Minibinder mutations against 7,8-dihydroneopterin aldolase

The target is 7,8-dihydroneopterin aldolase from Francisellaceae, an enzyme of folate biosynthesis. The site is a mostly helical surface with adjoining loops, and the binder is a 75-residue minibinder with three helices.

Target sequence: MQQSLFLKGLEIYVNLGCSEEEKAQRQMVKIDLELAFDESFTANDTDDLQQTICYYTLRNDIQKFCDNTSCNLIEYLAKQIYQFICAKHPTITTKYLKLIKSPPVSQIESAAFIIRN

Starting binder: SHQERVSRLQLRVLQGLMRQGIDAFENGRVQEAYGIFNVILVMTQQFLEDQPDNKDFQEMLKKVKAQIKKAEAAQ

This is the structural model for those sequences.
Amino acid sequence: MQQSLFLKGLEIYVNLGCSEEEKAQRQMVKIDLELAFDESFTANDTDDLQQTICYYTLRNDIQKFCDNTSCNLIEYLAKQIYQFICAKHPTITTKYLKLIKSPPVSQIESAAFIIRN
Amino acid sequence: SHQERVSRLQLRVLQGLMRQGIDAFENGRVQEAYGIFNVILVMTQQFLEDQPDNKDFQEMLKKVKAQIKKAEAAQ
Repeated sequence: MQQSLFLKGLEIYVNLGCSEEEKAQRQMVKIDLELAFDESFTANDTDDLQQTICYYTLRNDIQKFCDNTSCNLIEYLAKQIYQFICAKHPTITTKYLKLIKSPPVSQIESAAFIIRN
Repeated sequence: SHQERVSRLQLRVLQGLMRQGIDAFENGRVQEAYGIFNVILVMTQQFLEDQPDNKDFQEMLKKVKAQIKKAEAAQ
């Protein structure tokens, strides 16, 4: 039985972009995540908080990682965040990561980069 | 223990990134190498907050700081 946790709209503030304006200002990006647990996962049988992921801690860890990282490209940042989550939680599988930002052009509502595993 | 297995897997990820960074540096891709080493630095520092006495992460921190200095000197 495959069991997953889905988190939608994690808000992270980052230094992202190629232009001088984008580099000078932090911008908010959103992250959608699907985290899959293996068949040995038992926290849902026992209500044991130590066997699952605290959403608050995960969001704060990602923010802290991003505070010390500067990127020009959304696809590079998405790869960095993906690798960070995988390294932090190597016993779970990040099945899906979507990094979403508002582009600087008025005719597009949002731009996103998607990593599927 | 579960924590020891997680730490070994975390270290394996950092070691792979280190190999990638060193390879980039040796092939003249100094800016790419510098970026990889800074990622290793940030990740290692965060893991050490969870496990300040972990000797493997302490050693990785020393190694990556040395690589950053070499990359900065090469420009």

On the target, the site includes Phe65, Tyr76, Phe84 and Ala87, the polar residues Asn68, Gln80 and Gln83, and the charged Lys64 and Lys88. Its loops contribute Asp38, Thr69, Pro90 and Thr91. All structures and binding outcomes here come from computation, and none has been measured.

Each step makes one mutation in the binder and compares the result with the baseline, meaning the best design up to that point.

1. The mutation p.Val42Ile lengthens a helix 2 side chain that rests against target Phe65 and Asn68. The variant scores level with the baseline, so Val42 stays. Isoleucine meets the same two residues, which suggests that its extra carbon finds little more to cover.

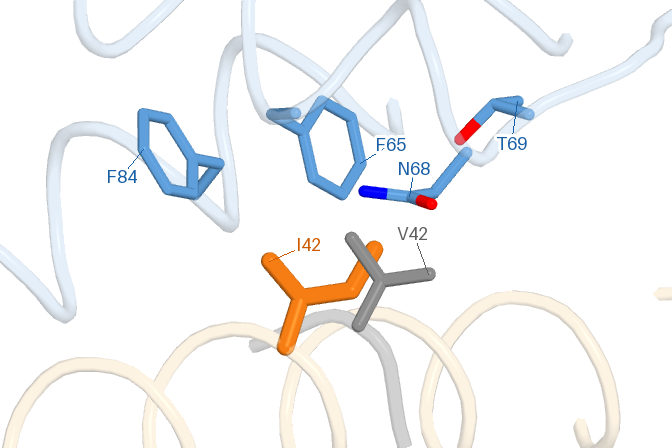
The p.Val42Ile site, with the old side chain in gray, the new one in orange, and target Phe65, Asn68, Thr69 and Phe84 in blue. Only one of the repeated predictions is pictured each time, with dashes for its possible hydrogen bonds; some don't hold up in repeat predictions, and the text doesn't count them.

2. A turn further along helix 2, p.Gln46Met replaces a glutamine that lies against target Phe84. This is predicted to improve binding, and Met46 enters the baseline. Methionine keeps the Phe84 contact and also reaches target Lys64 and Phe65. A flexible, nonpolar side chain probably suits two aromatic rings and the hydrocarbon stem of a lysine better than a polar amide does.

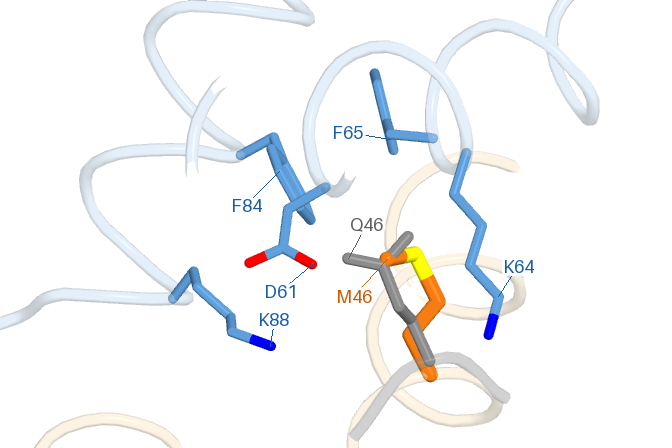
Binder p.Gln46Met among target Asp61, Lys64, Phe65, Phe84 and Lys88.

3. At the binder's N-terminus, p.Ser1Asn changes a loop residue with no lasting target contact. Predicted affinity is essentially unchanged, and the mutation is dropped. Asparagine finds no partner either, as might be expected this far from the interface.

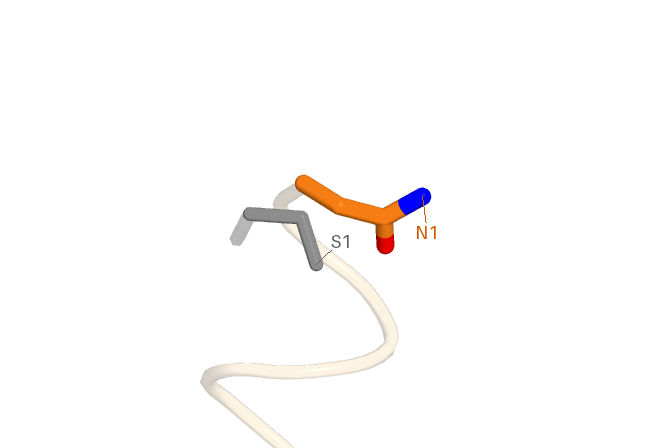
Binder p.Ser1Asn, with no target residue near enough to draw.

4. With Met46 now a turn away, p.Val42Ile is tried again at the valine touching target Phe65 and Asn68. It scores about the same as the baseline and is not kept. Isoleucine has the same partners as valine, so the neighboring methionine does not appear to create a use for more bulk.

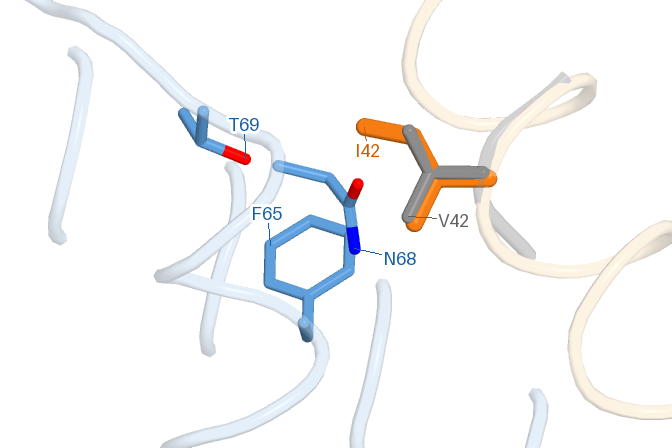
Binder p.Val42Ile beside target Phe65, Asn68 and Thr69.

5. The mutation p.Met46Phe puts an aromatic ring in place of the methionine that contacts target Lys64, Phe65 and Phe84. Predicted affinity decreases, so Met46 remains. Phenylalanine touches all of those residues and target Asp61 as well, so a wider reach is no guarantee of a better fit. The rigid ring may settle less easily than methionine, or it may crowd a carboxylate that prefers water.

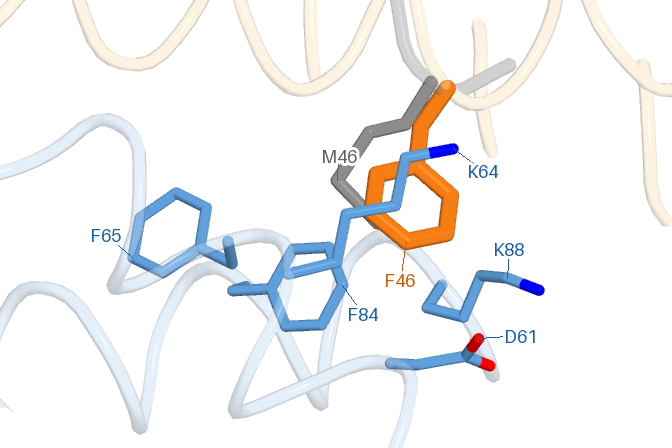
Binder p.Met46Phe with target Asp61, Lys64, Phe65, Phe84 and Lys88.

6. In helix 3, p.Lys69Glu reverses the charge of a binder residue that has no stable contact with the target. The result ties with the baseline, which keeps its lysine. Glutamate makes no steady contact either, and the charge here seems to matter little to predicted binding.

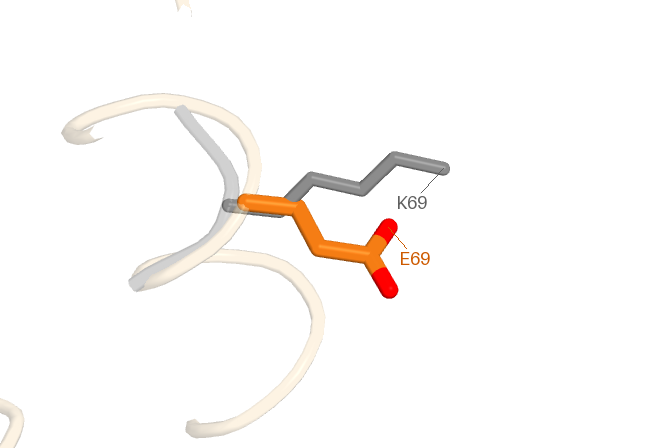
Binder p.Lys69Glu, with no target residue within drawing distance.

7. In helix 1, p.Arg5Met removes the charge from a side chain that only grazes target Asp38 and Thr91. Predicted binding hardly moves, and Arg5 is retained. Methionine keeps just a faint contact with Thr91. The arginine is probably too loosely engaged in this baseline for its loss to register.

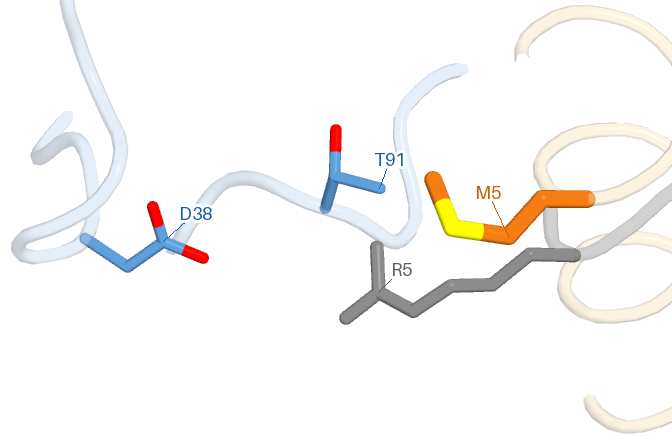
Binder p.Arg5Met near target Asp38 and Thr91.

8. Also in helix 1, p.Leu14Thr substitutes a smaller, polar residue for a leucine with no consistent target contact. The variant scores far above the baseline and replaces it. Thr14 itself only brushes target Ala87, but binder Gln31 in helix 2 now lies against target Tyr76 and forms hydrogen bonds with it, including one through backbone. The threonine's own contact does not explain so large a gain. One possibility is that it changes how the binder's helices sit, bringing Gln31 into position.

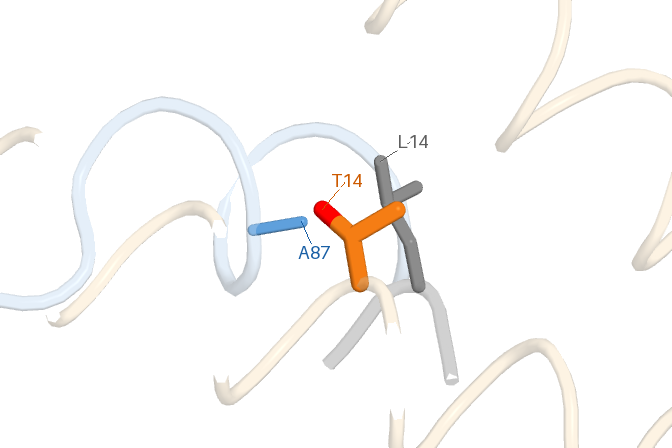
Binder p.Leu14Thr next to target Ala87.

9. The mutation p.Asn38Leu exchanges a helix 2 amide, hydrogen-bonded to target Thr69 and Gln80, for a hydrocarbon of similar shape. It is predicted to impair binding, so Asn38 stays. Leucine cannot make those side-chain bonds and only skims Gln80. Binder Gly35 gains a backbone hydrogen bond to Gln80, but binder Gln31 loses its packing and a hydrogen bond with target Tyr76, and the salt bridge from binder Glu32 to target Lys79 disappears. The asparagine likely helps hold this whole stretch of helix against a polar patch.

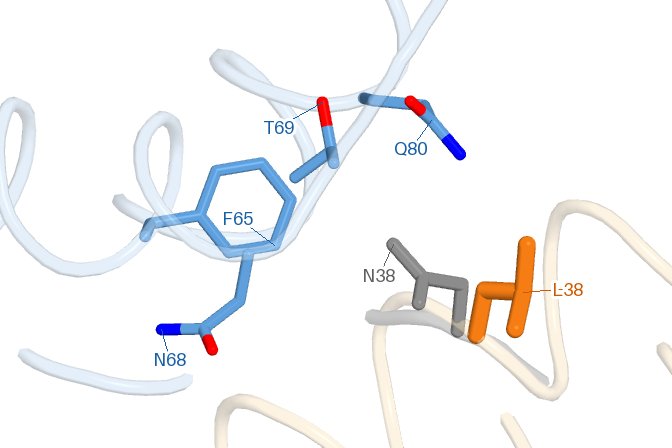
Binder p.Asn38Leu facing target Phe65, Asn68, Thr69 and Gln80.

10. With p.Gln20Asn, a helix 1 side chain in light contact with target Gln83 becomes one carbon shorter. There is no clear change in predicted affinity, and the baseline stands. Asparagine has no steady target contact, suggesting that the original touch contributes little.

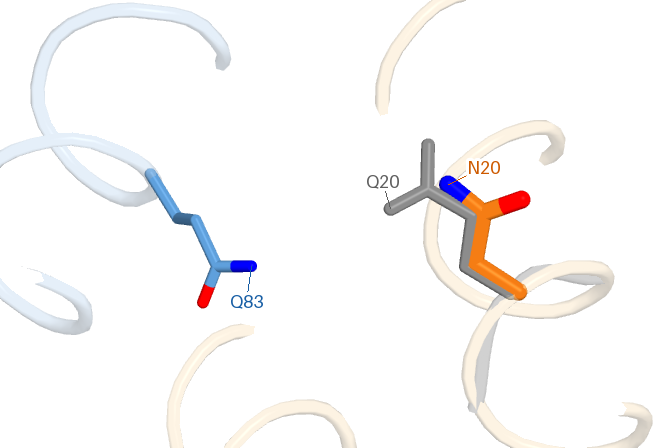
Binder p.Gln20Asn alongside target Gln83.

11. The mutation p.Val39Leu enlarges a helix 2 residue nestled among target Phe65, Gln80, Gln83 and Phe84. This variant scores below the baseline and is set aside. Leucine keeps all of those partners except Gln80. Further along the helix, binder Met46, Phe47 and Asp50 gain contacts with target Phe65, Ala87 and Lys88, respectively. However, binder Leu17 leaves target Gln83, and binder Gln31 loses its hydrogen bonds to target Tyr76. The longer side chain may act as a wedge, tipping the binder toward one end of the site.

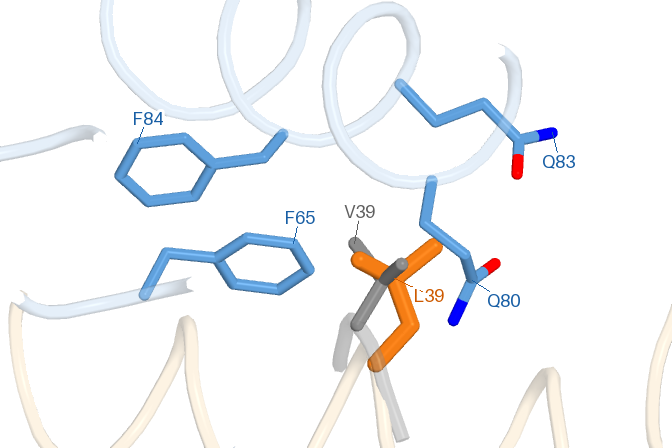
Binder p.Val39Leu amid target Phe65, Gln80, Gln83 and Phe84.

12. In the middle of helix 2, p.Met43Ala cuts a side chain touching target Phe84 and Ala87 down to a methyl group. Predicted affinity increases, and Ala43 is carried forward. Alanine keeps only the Phe84 contact, but in helix 1, binder Arg5 gains a salt bridge to target Asp38 and binder Val13 reaches target Cys86. Removing bulk plausibly lets that helix settle closer to the target.

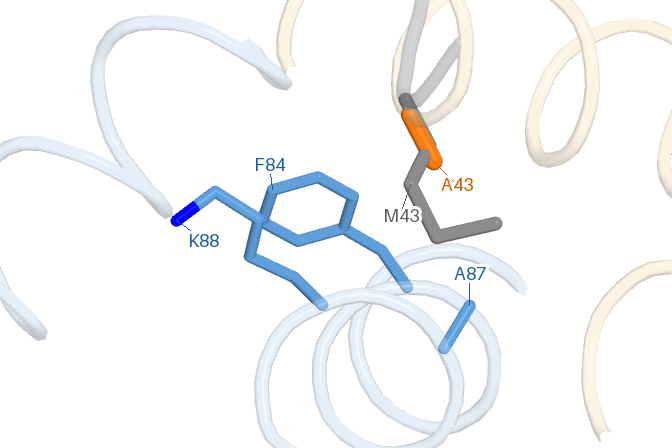
Binder p.Met43Ala opposite target Phe84, Ala87 and Lys88.

13. The mutation p.Leu9Trp places a large ring system where a helix 1 leucine leans on target Pro90. It scores on a par with the baseline, so Leu9 stays. Tryptophan also lies against Pro90, while the salt bridge between binder Arg5 and target Asp38 is lost. Aromatic rings often pair well with proline, but any such benefit may be offset here.

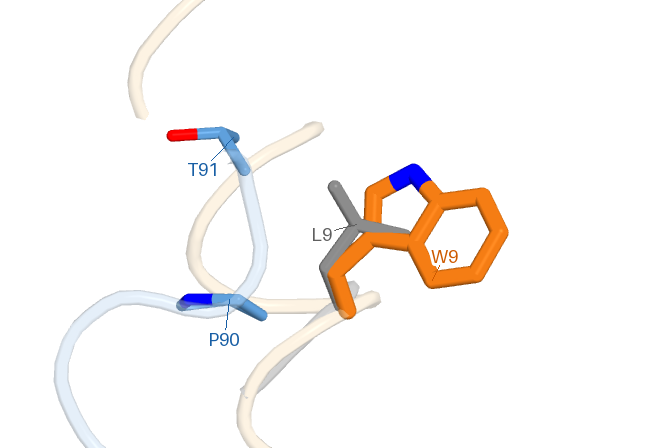
Binder p.Leu9Trp by target Pro90 and Thr91.

14. At the same leucine over target Pro90, p.Leu9Phe introduces a smaller aromatic group. Predicted affinity holds steady, and the baseline is unchanged. Phenylalanine contacts target Pro90 and Thr91, and again the binder's Arg5 loses its salt bridge. Leucine seems to cover this loop adequately already.

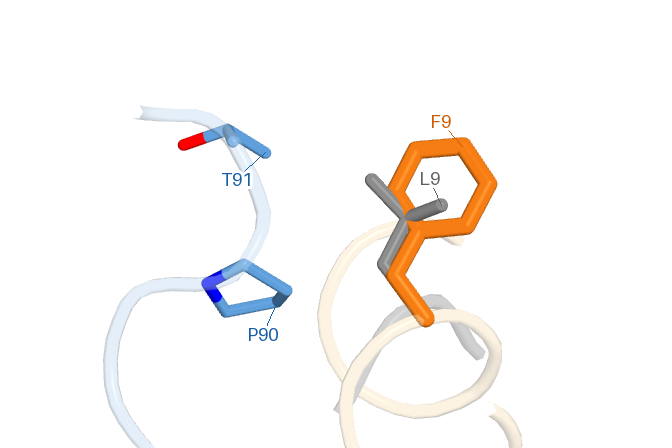
Binder p.Leu9Phe with target Pro90 and Thr91.

15. In helix 2, p.Tyr34Leu replaces a tyrosine that makes glancing contact with target Tyr76. The mutation is predicted neither to improve nor to impair binding, and it is not adopted. Leucine touches Tyr76 just as lightly, so the two tyrosine rings probably form no important stacking interaction.

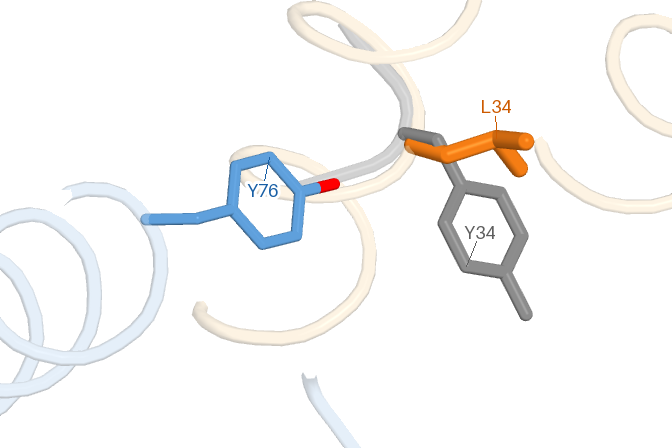
Binder p.Tyr34Leu near target Tyr76.

16. Next door, p.Gly35Ser adds a side chain to a residue that has a backbone hydrogen bond with target Tyr76. The variant scores roughly even with the baseline, and Gly35 remains. Serine rests against target Gln80 instead, while binder Gln31 loses its hydrogen bonds to Tyr76 and binder Met46 loses contact with target Lys88. The new packing may compensate, though the contacts alone do not explain why those losses cost so little.

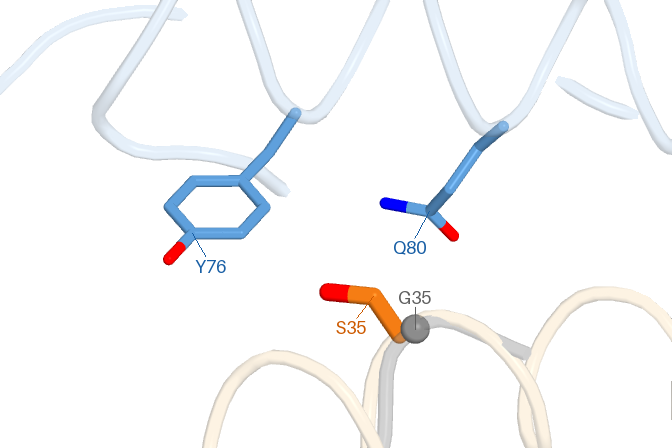
Binder p.Gly35Ser beside target Tyr76 and Gln80.

17. On the baseline that now includes Thr14 and Ala43, p.Val42Ile again extends the valine lying against target Phe65 and Asn68. Predicted binding is about the same, and Val42 is kept. Isoleucine has the same partners as before, so these two beta-branched residues look interchangeable in every background tried.

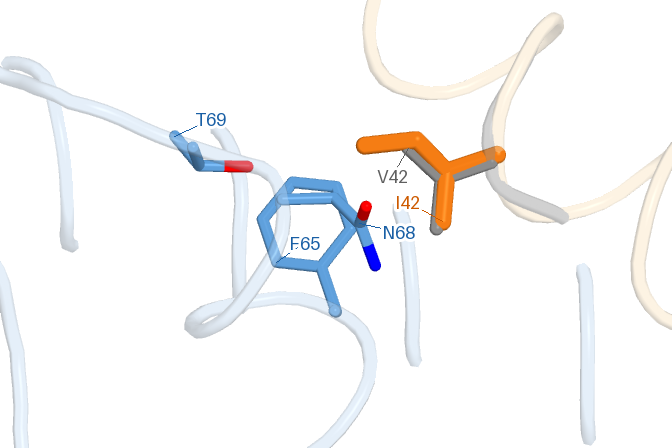
Binder p.Val42Ile with target Phe65, Asn68 and Thr69.

The best design overall is the one from step 12, which carries p.Leu14Thr, p.Met43Ala and p.Gln46Met. It scores far above the starting binder, and its interface is predicted with confidence.

Final binder: SHQERVSRLQLRVTQGLMRQGIDAFENGRVQEAYGIFNVILVATQMFLEDQPDNKDFQEMLKKVKAQIKKAEAAQ

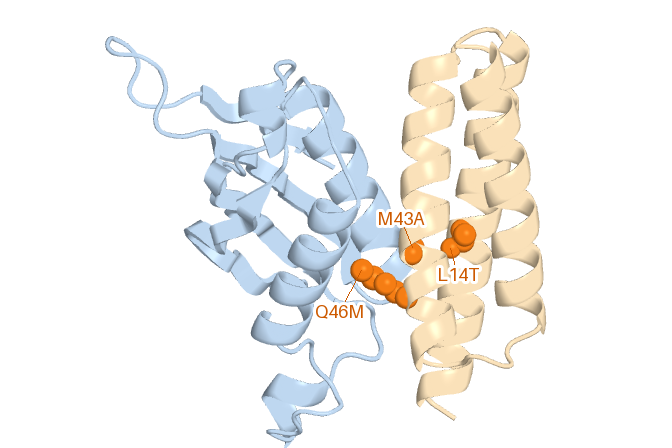
The whole final complex, with the target in pale blue, the binder in pale orange and the side chains that differ from the start as orange spheres.

For this target, the predictions favor a helix 2 face whose nonpolar side chains are carefully sized to the patch around target Phe65 and Phe84. On the binder, that means valine over leucine at 39, valine or isoleucine at 42, alanine over methionine at 43, and methionine over both glutamine and phenylalanine at 46. Binder Phe47 against target Ala87 and Lys88, and the salt bridge from binder Glu49 to target Lys64, extend this face, although neither position is varied here.

Beside that patch, the predictions favor polar partners. Binder position 38 does better as an asparagine bonded to target Thr69 and Gln80 than as a leucine. Binder Gln31 and Gly35 engage target Tyr76, and the Gln31 contacts accompany the large predicted gain from threonine at 14, though step 16 shows that its hydrogen bonds can be lost without a clear penalty. On helix 1, binder Leu9, Gln10, Val13 and Leu17 cover the target from Gln83 to Pro90, and binder Arg5 pairs with target Asp38.

The changes to avoid, by these predictions, are extra bulk at binder positions 39 and 43, a phenyl ring at 46, and a hydrocarbon in place of the amide at 38. Aromatic residues at 9 offer no net advantage, and neither do the mutations tried at the peripheral or distant positions 1, 5, 20, 34 and 69.